# Reshaping a nanobody interface with the ribosomal silencing factor RsfS

The nanobody covers a patch of RsfS from Chloroflexota where the face of a β-sheet meets a loop and a helical stretch. Aromatic and aliphatic side chains make up much of this surface, with acidic ones alongside. All structures and binding outcomes here come from computation, not measurement.

Target sequence: MDSNALARWIVDLVEEKQATDIVLLDIHDQTTIADYFVIATVDNERQAQAIESDLLEKLKVEQNIRPLGIEGSQERGSGWILLDYGDVIVHLFTEEARQYYKLEELWNKANVVVKVF

Starting nanobody: QVQLQESGGGLVQAGGSLRLSCAASGRTISDFAMGWYRQAPGKEREFVATIGEGGLAYYADSVKGRFTISRDNAKNTVYLQMNSLKPEDTAVYYCAAVEGGGPGLLLLTPEGVDYWGQGTQVTVSS

The two are predicted to dock like this:
Amino acid sequence: MDSNALARWIVDLVEEKQATDIVLLDIHDQTTIADYFVIATVDNERQAQAIESDLLEKLKVEQNIRPLGIEGSQERGSGWILLDYGDVIVHLFTEEARQYYKLEELWNKANVVVKVF
Amino acid sequence: QVQLQESGGGLVQAGGSLRLSCAASGRTISDFAMGWYRQAPGKEREFVATIGEGGLAYYADSVKGRFTISRDNAKNTVYLQMNSLKPEDTAVYYCAAVEGGGPGLLLLTPEGVDYWGQGTQVTVSS
Repeated sequence: MDSNALARWIVDLVEEKQATDIVLLDIHDQTTIADYFVIATVDNERQAQAIESDLLEKLKVEQNIRPLGIEGSQERGSGWILLDYGDVIVHLFTEEARQYYKLEELWNKANVVVKVF
Repeated sequence: QVQLQESGGGLVQAGGSLRLSCAASGRTISDFAMGWYRQAPGKEREFVATIGEGGLAYYADSVKGRFTISRDNAKNTVYLQMNSLKPEDTAVYYCAAVEGGGPGLLLLTPEGVDYWGQGTQVTVSS
């Protein structure tokens, strides 16, 4: 599965799991760490952890894809869970954390490929 | 509220190694994403490496495979192990931190940095 297909698959899954304000950013011209960011808002850290678990399970079982790393899944975390799938990095934020960190502002020159409200 | 002090810089021949340290005071680094930047004369500061609170690291392409970032929260210190040094690595190296940063991705741009260290000079002779 190429990186665009993986990114769009992840967008579909997080949307199905009721994440909101989903943005797919094409960042390949801005950095070499990945091709895409998937950024989404969740209600709370528990929903973020549930989405994390679903991503891990379904990508592993259906696509044999495992992440290179995960950060922020701790219960007392910052409200920001990151799953690094290499070419695609998934960011799950609580609304408060999304407003606080303003990750999208740091990458405001990236192309917005998908936007789901 | 946090002070960052780099050490370990110096003069080294090409192909050599150095280990930089960044000692933090005032706050524990356990709540920070940490990173390293460098600035050669006449150039802008450039990203070198970052490490998140959980230990997930990212590197600039120019240093991948040669440099390793690590953190020791018990010693309140971040390290940059630099191997296979090249003259192009000559620069002042700065420690960087962002509070509550979780993953270190906020440190990929200078605008995401909350705190900078004083810098330590690394000079690689040919």

In the starting model, the binder's CDR2 makes backbone hydrogen bonds to target E71 through G54, G55 and L56. Binder Y58 lies against target I33 and I89 and hydrogen-bonds to D84, while framework residue D61 bonds to target T32. CDR3 spreads over target W80, L82, Y101 and W107. Each step changes the incumbent, the best binder so far.

## Step 1: L to K at position 56

With lysine at position 56 in CDR2, the design ranks far lower than the start. The leucine rests against target G69 and E71, whereas the variant cannot be placed with confidence. An acidic neighbor apparently does not make this a good site for a positive charge.

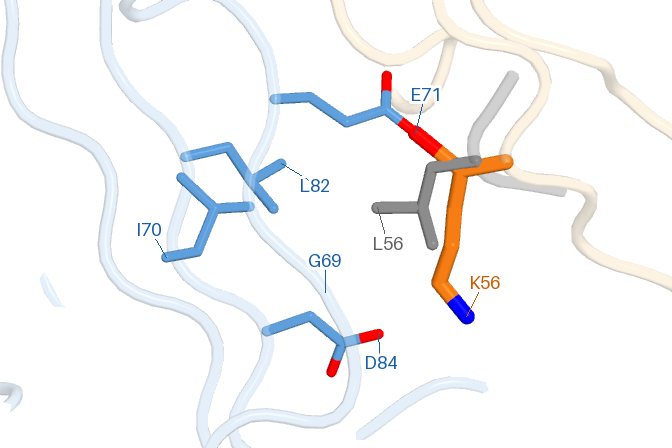
L to K at position 56, with the old side chain gray, the new one orange and target residues, including G69 and E71, blue. Dashes in these pictures mark polar contacts in a single prediction; the description keeps to bonds found in a majority of the models.

## Step 2: L to K at position 108

Lysine replaces L108 in CDR3, and predicted binding is reduced. The leucine touches target I33 and W107, but lysine keeps only W107, and binder Y58 loses its packing against target D84. Binder I33 coverage shifts to its own L105, which probably cannot offset a charge in nonpolar surroundings.

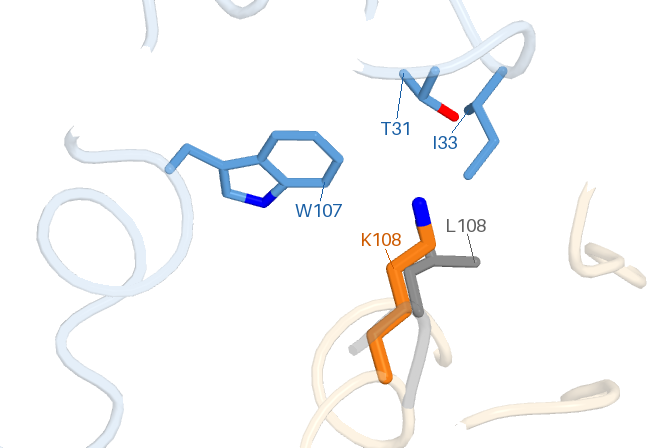
L to K at position 108, beside target T31, I33 and W107.

## Step 3: G to A at position 101

Alanine at position 101 in CDR3 leaves predicted binding essentially unchanged. The glycine only grazes target W80 and Y101. Alanine makes a backbone hydrogen bond to that tyrosine without evident benefit, so the starting design remains the incumbent.

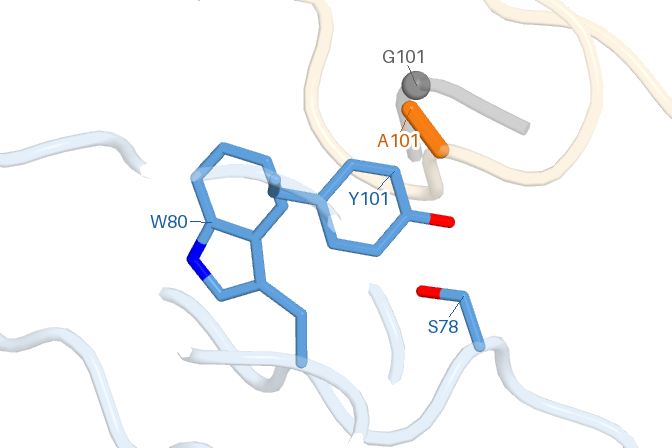
G to A at position 101, with target S78, W80 and Y101.

## Step 4: G to Q at position 52 and G to K at position 54

Glutamine at 52 and lysine at 54 together send computed binding sharply down. In the incumbent, G52 sits at the fringe of target E71 and G54 bonds to it through the backbone. The variant has no reliable pose. Long side chains may distort this CDR2 turn, though neither change can be blamed alone.

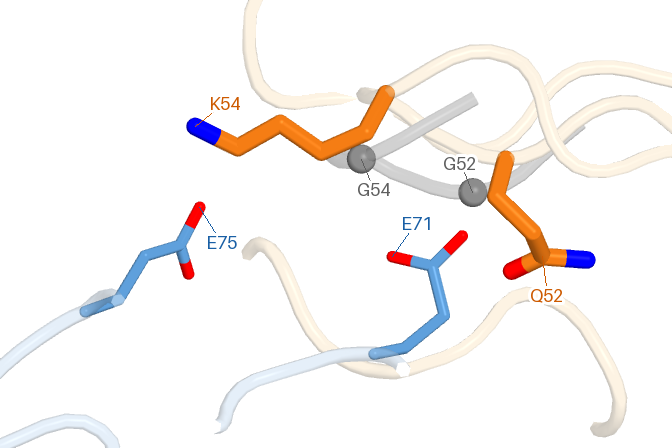
G to Q at position 52 and G to K at position 54, near target E71 and E75.

## Step 5: E to W at position 53

Tryptophan at position 53 in CDR2 scores about level with the incumbent. Where glutamate hardly reaches target E71, the indole lies against target R76 and S78. This polar periphery seems to offer little reward for extra packing, and E53 stays.

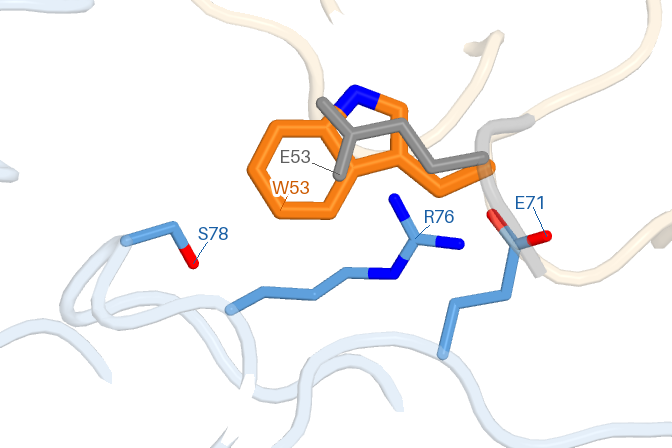
E to W at position 53, with target E71, R76 and S78.

## Step 6: L to I at position 105 and T to V at position 109

With isoleucine at 105 and valine at 109, the modelled interface improves, and both CDR3 changes enter the incumbent. Binder L105 touches target L82, while I105 also reaches F37 and H91 on the sheet. Binder T109 only skims target L106, whereas V109 settles against it.

Valine swaps threonine's hydroxyl for a methyl group, suiting a leucine neighbor, and isoleucine's different branching may fit the sheet better. Their separate contributions are unknown.

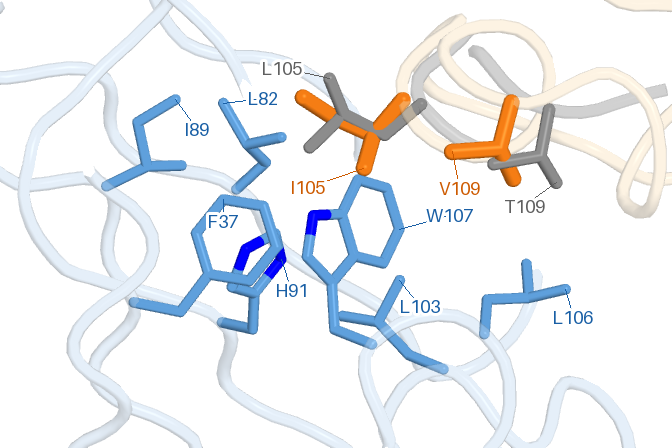
L to I at position 105 and T to V at position 109, with target F37, L82, H91 and L106.

## Step 7: L to W at position 108

Tryptophan at position 108 scores far below the new incumbent. It keeps leucine's contacts with target I33 and W107 and adds T31 and F37. Framework residue F47 now meets target I33, but binder Y58 loses target I89. The large ring may gain its contacts by displacing its neighbors.

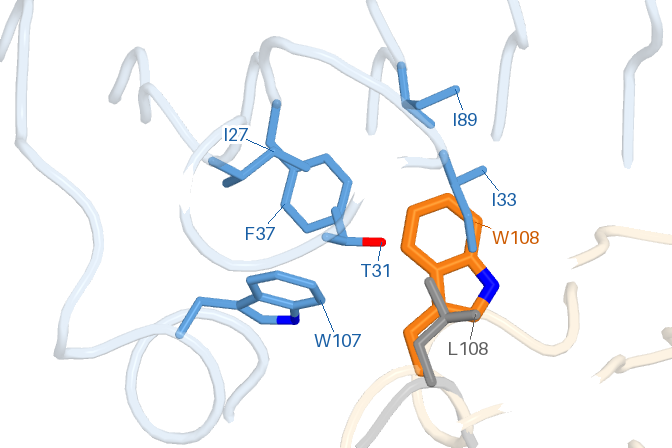
L to W at position 108, among target T31, I33, F37 and W107.

## Step 8: P to G at position 103

Glycine replaces P103 in CDR3, and computed binding goes up, making this the incumbent. Proline lies against target E71, W80 and L82, while glycine only brushes E71. Binder E53 also comes near the like charge of target E71. These contacts do not explain the gain; a freer backbone may let the loop settle better.

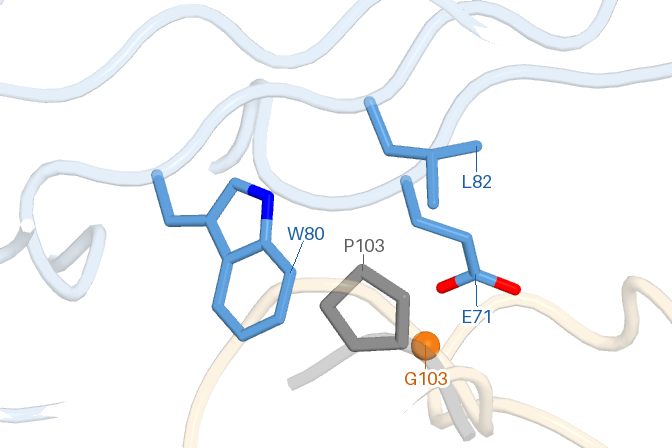
P to G at position 103, with target E71, W80 and L82.

## Step 9: G to K at position 52 and G to F at position 101

Lysine at 52 combined with phenylalanine at 101 ranks far lower. K52 forms a salt bridge with target E71, which the glycine scarcely reaches. F101 lies against target E71, G72 and W80, replacing the incumbent's backbone bond to target Y101.

Meanwhile, binder G54 and G55 lose their backbone bonds to target E71, which plausibly outweighs the gains. Both steps that replace G52 fare badly, but neither isolates it.

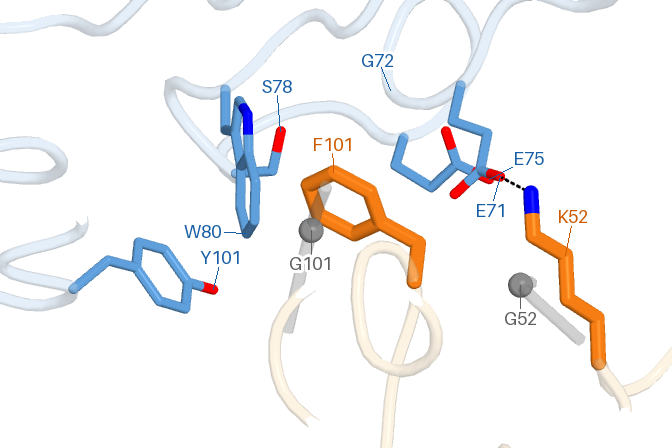
G to K at position 52 and G to F at position 101, with target E71, G72, W80 and Y101.

## Step 10: G to E at position 101 and L to V at position 106

With glutamate at 101 and valine at 106, predicted binding is greatly reduced. The incumbent's G101 bonds to target Y101, and its L106 lies against target W80 and Y101. No dependable pose emerges for the variant. A charge beside these rings, a shorter nonpolar side chain, or both could be responsible.

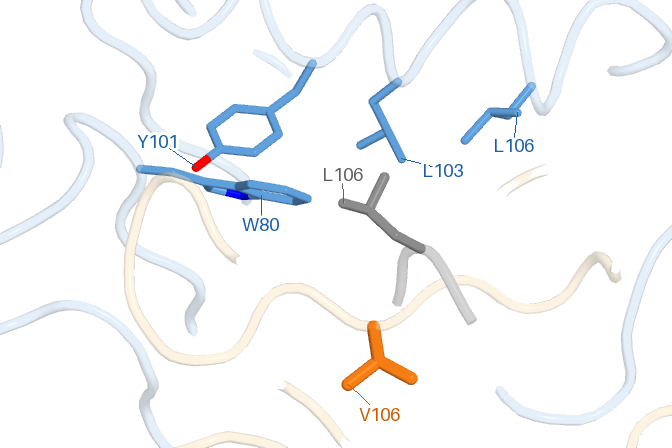
L to V at position 106, with the variant laid onto the earlier design's pose beside target W80, Y101, L103 and L106.

## Step 11: G to Y at position 55

Tyrosine at position 55 makes no appreciable difference to the ranking and is not kept. The backbone bond to target E71 survives and the ring adds no contact, suggesting that it points away from the interface.

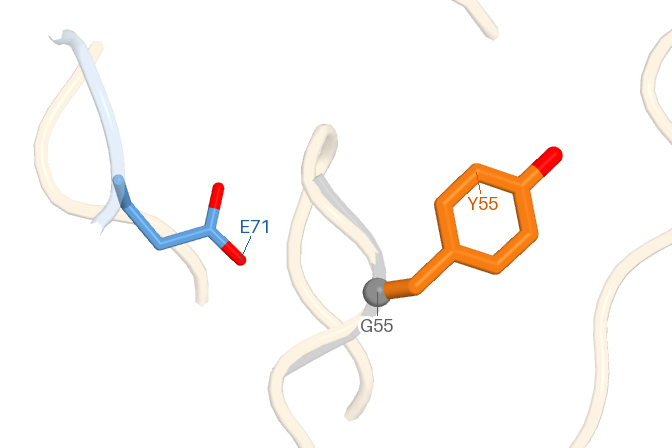
G to Y at position 55, next to target E71.

## Step 12: E to Y at position 53

Changing E53 to tyrosine leaves computed binding about the same. Tyrosine removes the like-charge pairing with target E71 and rests against target E75. That repulsion seems to cost little, perhaps because solvent screens it, and the incumbent stands.

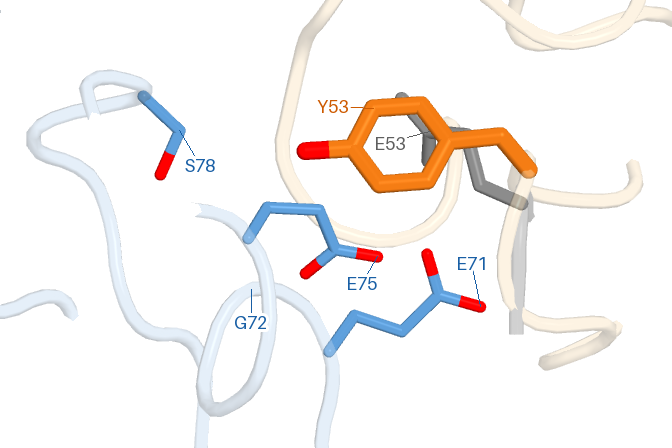
E to Y at position 53, near target E71 and E75.

## Step 13: G to V at position 103 and L to I at position 106

Valine goes in at 103 and isoleucine at 106, and the modelled interface deteriorates markedly. Unlike glycine, V103 presses against target E71, W80 and L82, as the earlier proline does. Binder I106 retains leucine's contacts with target W80 and Y101 and adds target L106.

The added contacts do not account for the loss. Either β-branched residue could strain the loop.

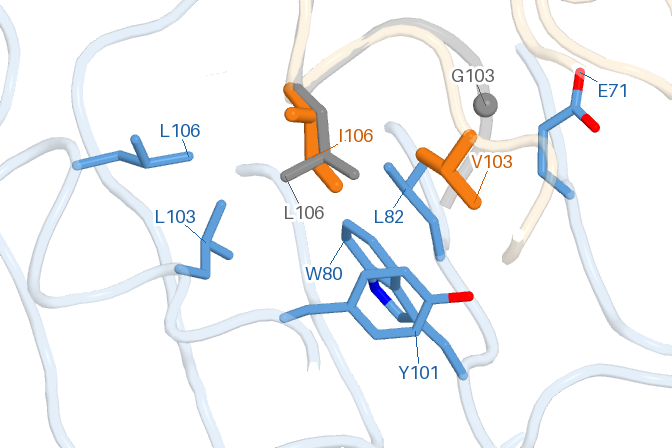
G to V at position 103 and L to I at position 106, with target E71, W80, L82, Y101 and L106.

## Step 14: G to P at position 102

Proline at position 102 in CDR3 ranks higher and is carried forward. Glycine makes only glancing contact with target E71, W80 and L82, whereas the proline ring sits against them. Binder G103 gains a backbone bond to target E71, binder I105 reaches target W80, and binder L106 meets target L106.

Binder E53 no longer crowds the charge of target E71, although contact with target G69 and the backbone bond to target Y101 are lost. Proline may cover this patch with a more comfortable loop shape from position 102 than from 103.

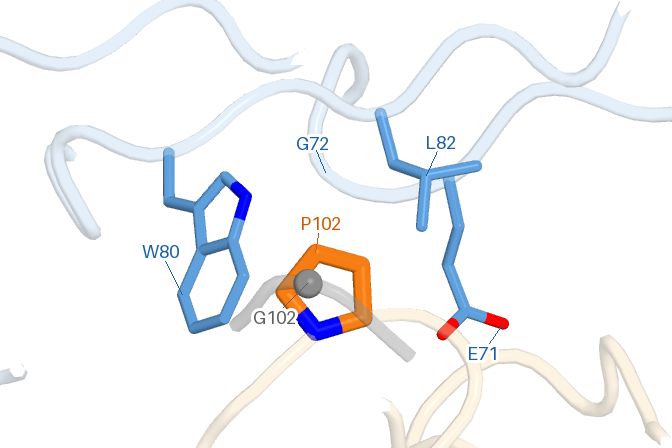
G to P at position 102, with target E71, G72, W80 and L82.

## Step 15: L to F at position 108

Phenylalanine at position 108 brings computed binding down steeply. It touches target I33 and W107 just as leucine does, so the contacts offer no explanation. Taken with lysine and tryptophan, the result suggests that this site selects for shape as well as nonpolar character.

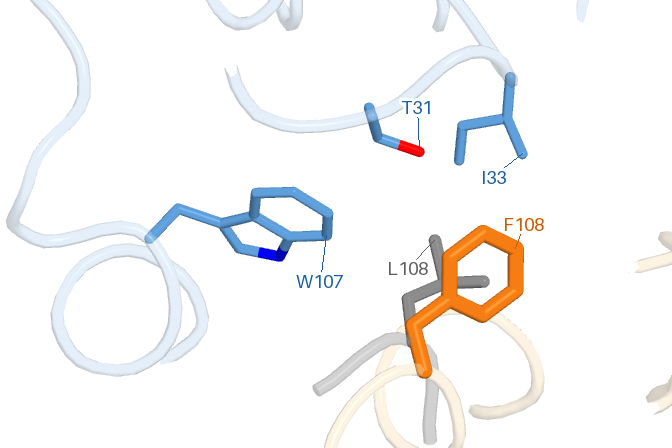
L to F at position 108, beside target T31, I33 and W107.

## Step 16: E to W at position 99

With tryptophan at position 99 in CDR3, predicted binding is about unchanged. Glutamate scarcely meets target Y101, while tryptophan leans on target Y100. As at position 53, an added ring at the apparent rim earns nothing, and E99 stays.

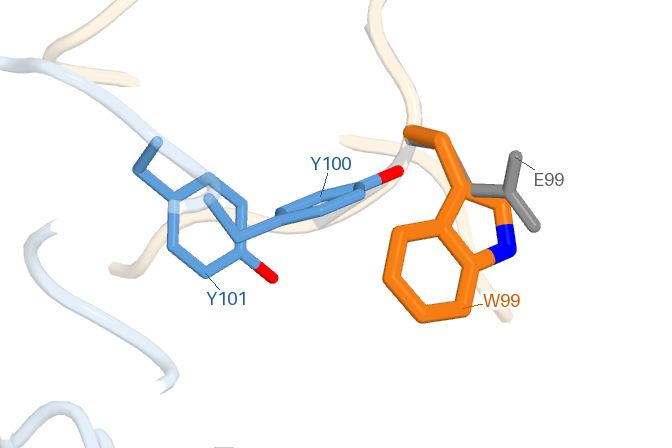
E to W at position 99, with target Y100 and Y101.

## Step 17: V to G at position 109

Glycine at position 109 scores far below the incumbent. Valine now lies against target L106 and W107, but glycine holds no stable contact, and binder L106 also loses target Y101. Renewed contact between binder L56 and target G69 does not compensate. Valine probably anchors this end of CDR3, though this step does not test its advantage over threonine.

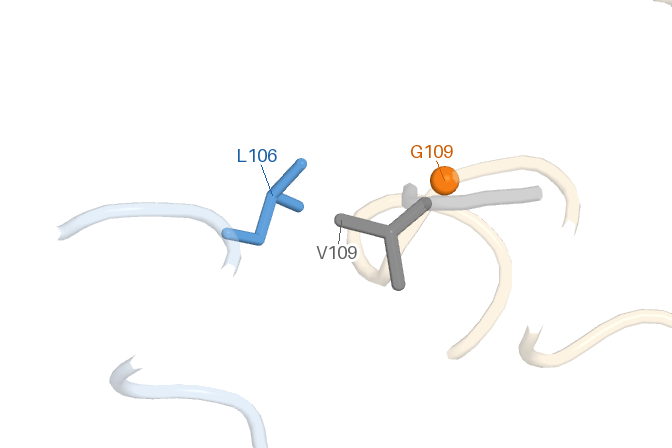
V to G at position 109, with the old binder laid onto the new pose near target L106.

## The resulting design

The best design is the incumbent from step 14, which ranks far higher than the start and has a confidently predicted interface. It carries G to P at position 102, P to G at position 103, L to I at position 105 and T to V at position 109.

Final nanobody: QVQLQESGGGLVQAGGSLRLSCAASGRTISDFAMGWYRQAPGKEREFVATIGEGGLAYYADSVKGRFTISRDNAKNTVYLQMNSLKPEDTAVYYCAAVEGGPGGILLLVPEGVDYWGQGTQVTVSS

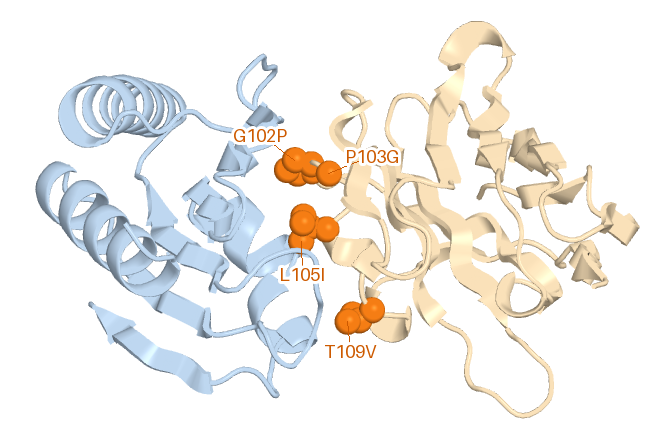
The whole final complex, with the target pale blue, the binder pale orange and side chains that differ from the start as orange spheres.

## What RsfS wants from a binder

The predictions favor a CDR2 that holds target E71 through the backbone of positions 54 to 56, with leucine at 56 and, on the evidence of paired changes, glycines at 52 and 54. Binder Y58 and D61 supply hydrogen bonds to target D84 and T32, though neither is varied here.

In CDR3, they favor proline at 102 over target W80 and L82, followed by glycine at 103. Medium-sized aliphatic side chains carry the rest: I105 on the sheet, binder L106 against target W80 and Y101, L108 against target I33 and W107, and V109 on the helical stretch.

The models argue against lysine at 56 or 108, aromatic rings at 108, and removing the side chain at 109. Aromatics at 53, 55 and 99 are tolerated without benefit. On this surface, predicted binding appears to depend more on side-chain fit and loop shape than on adding contacts.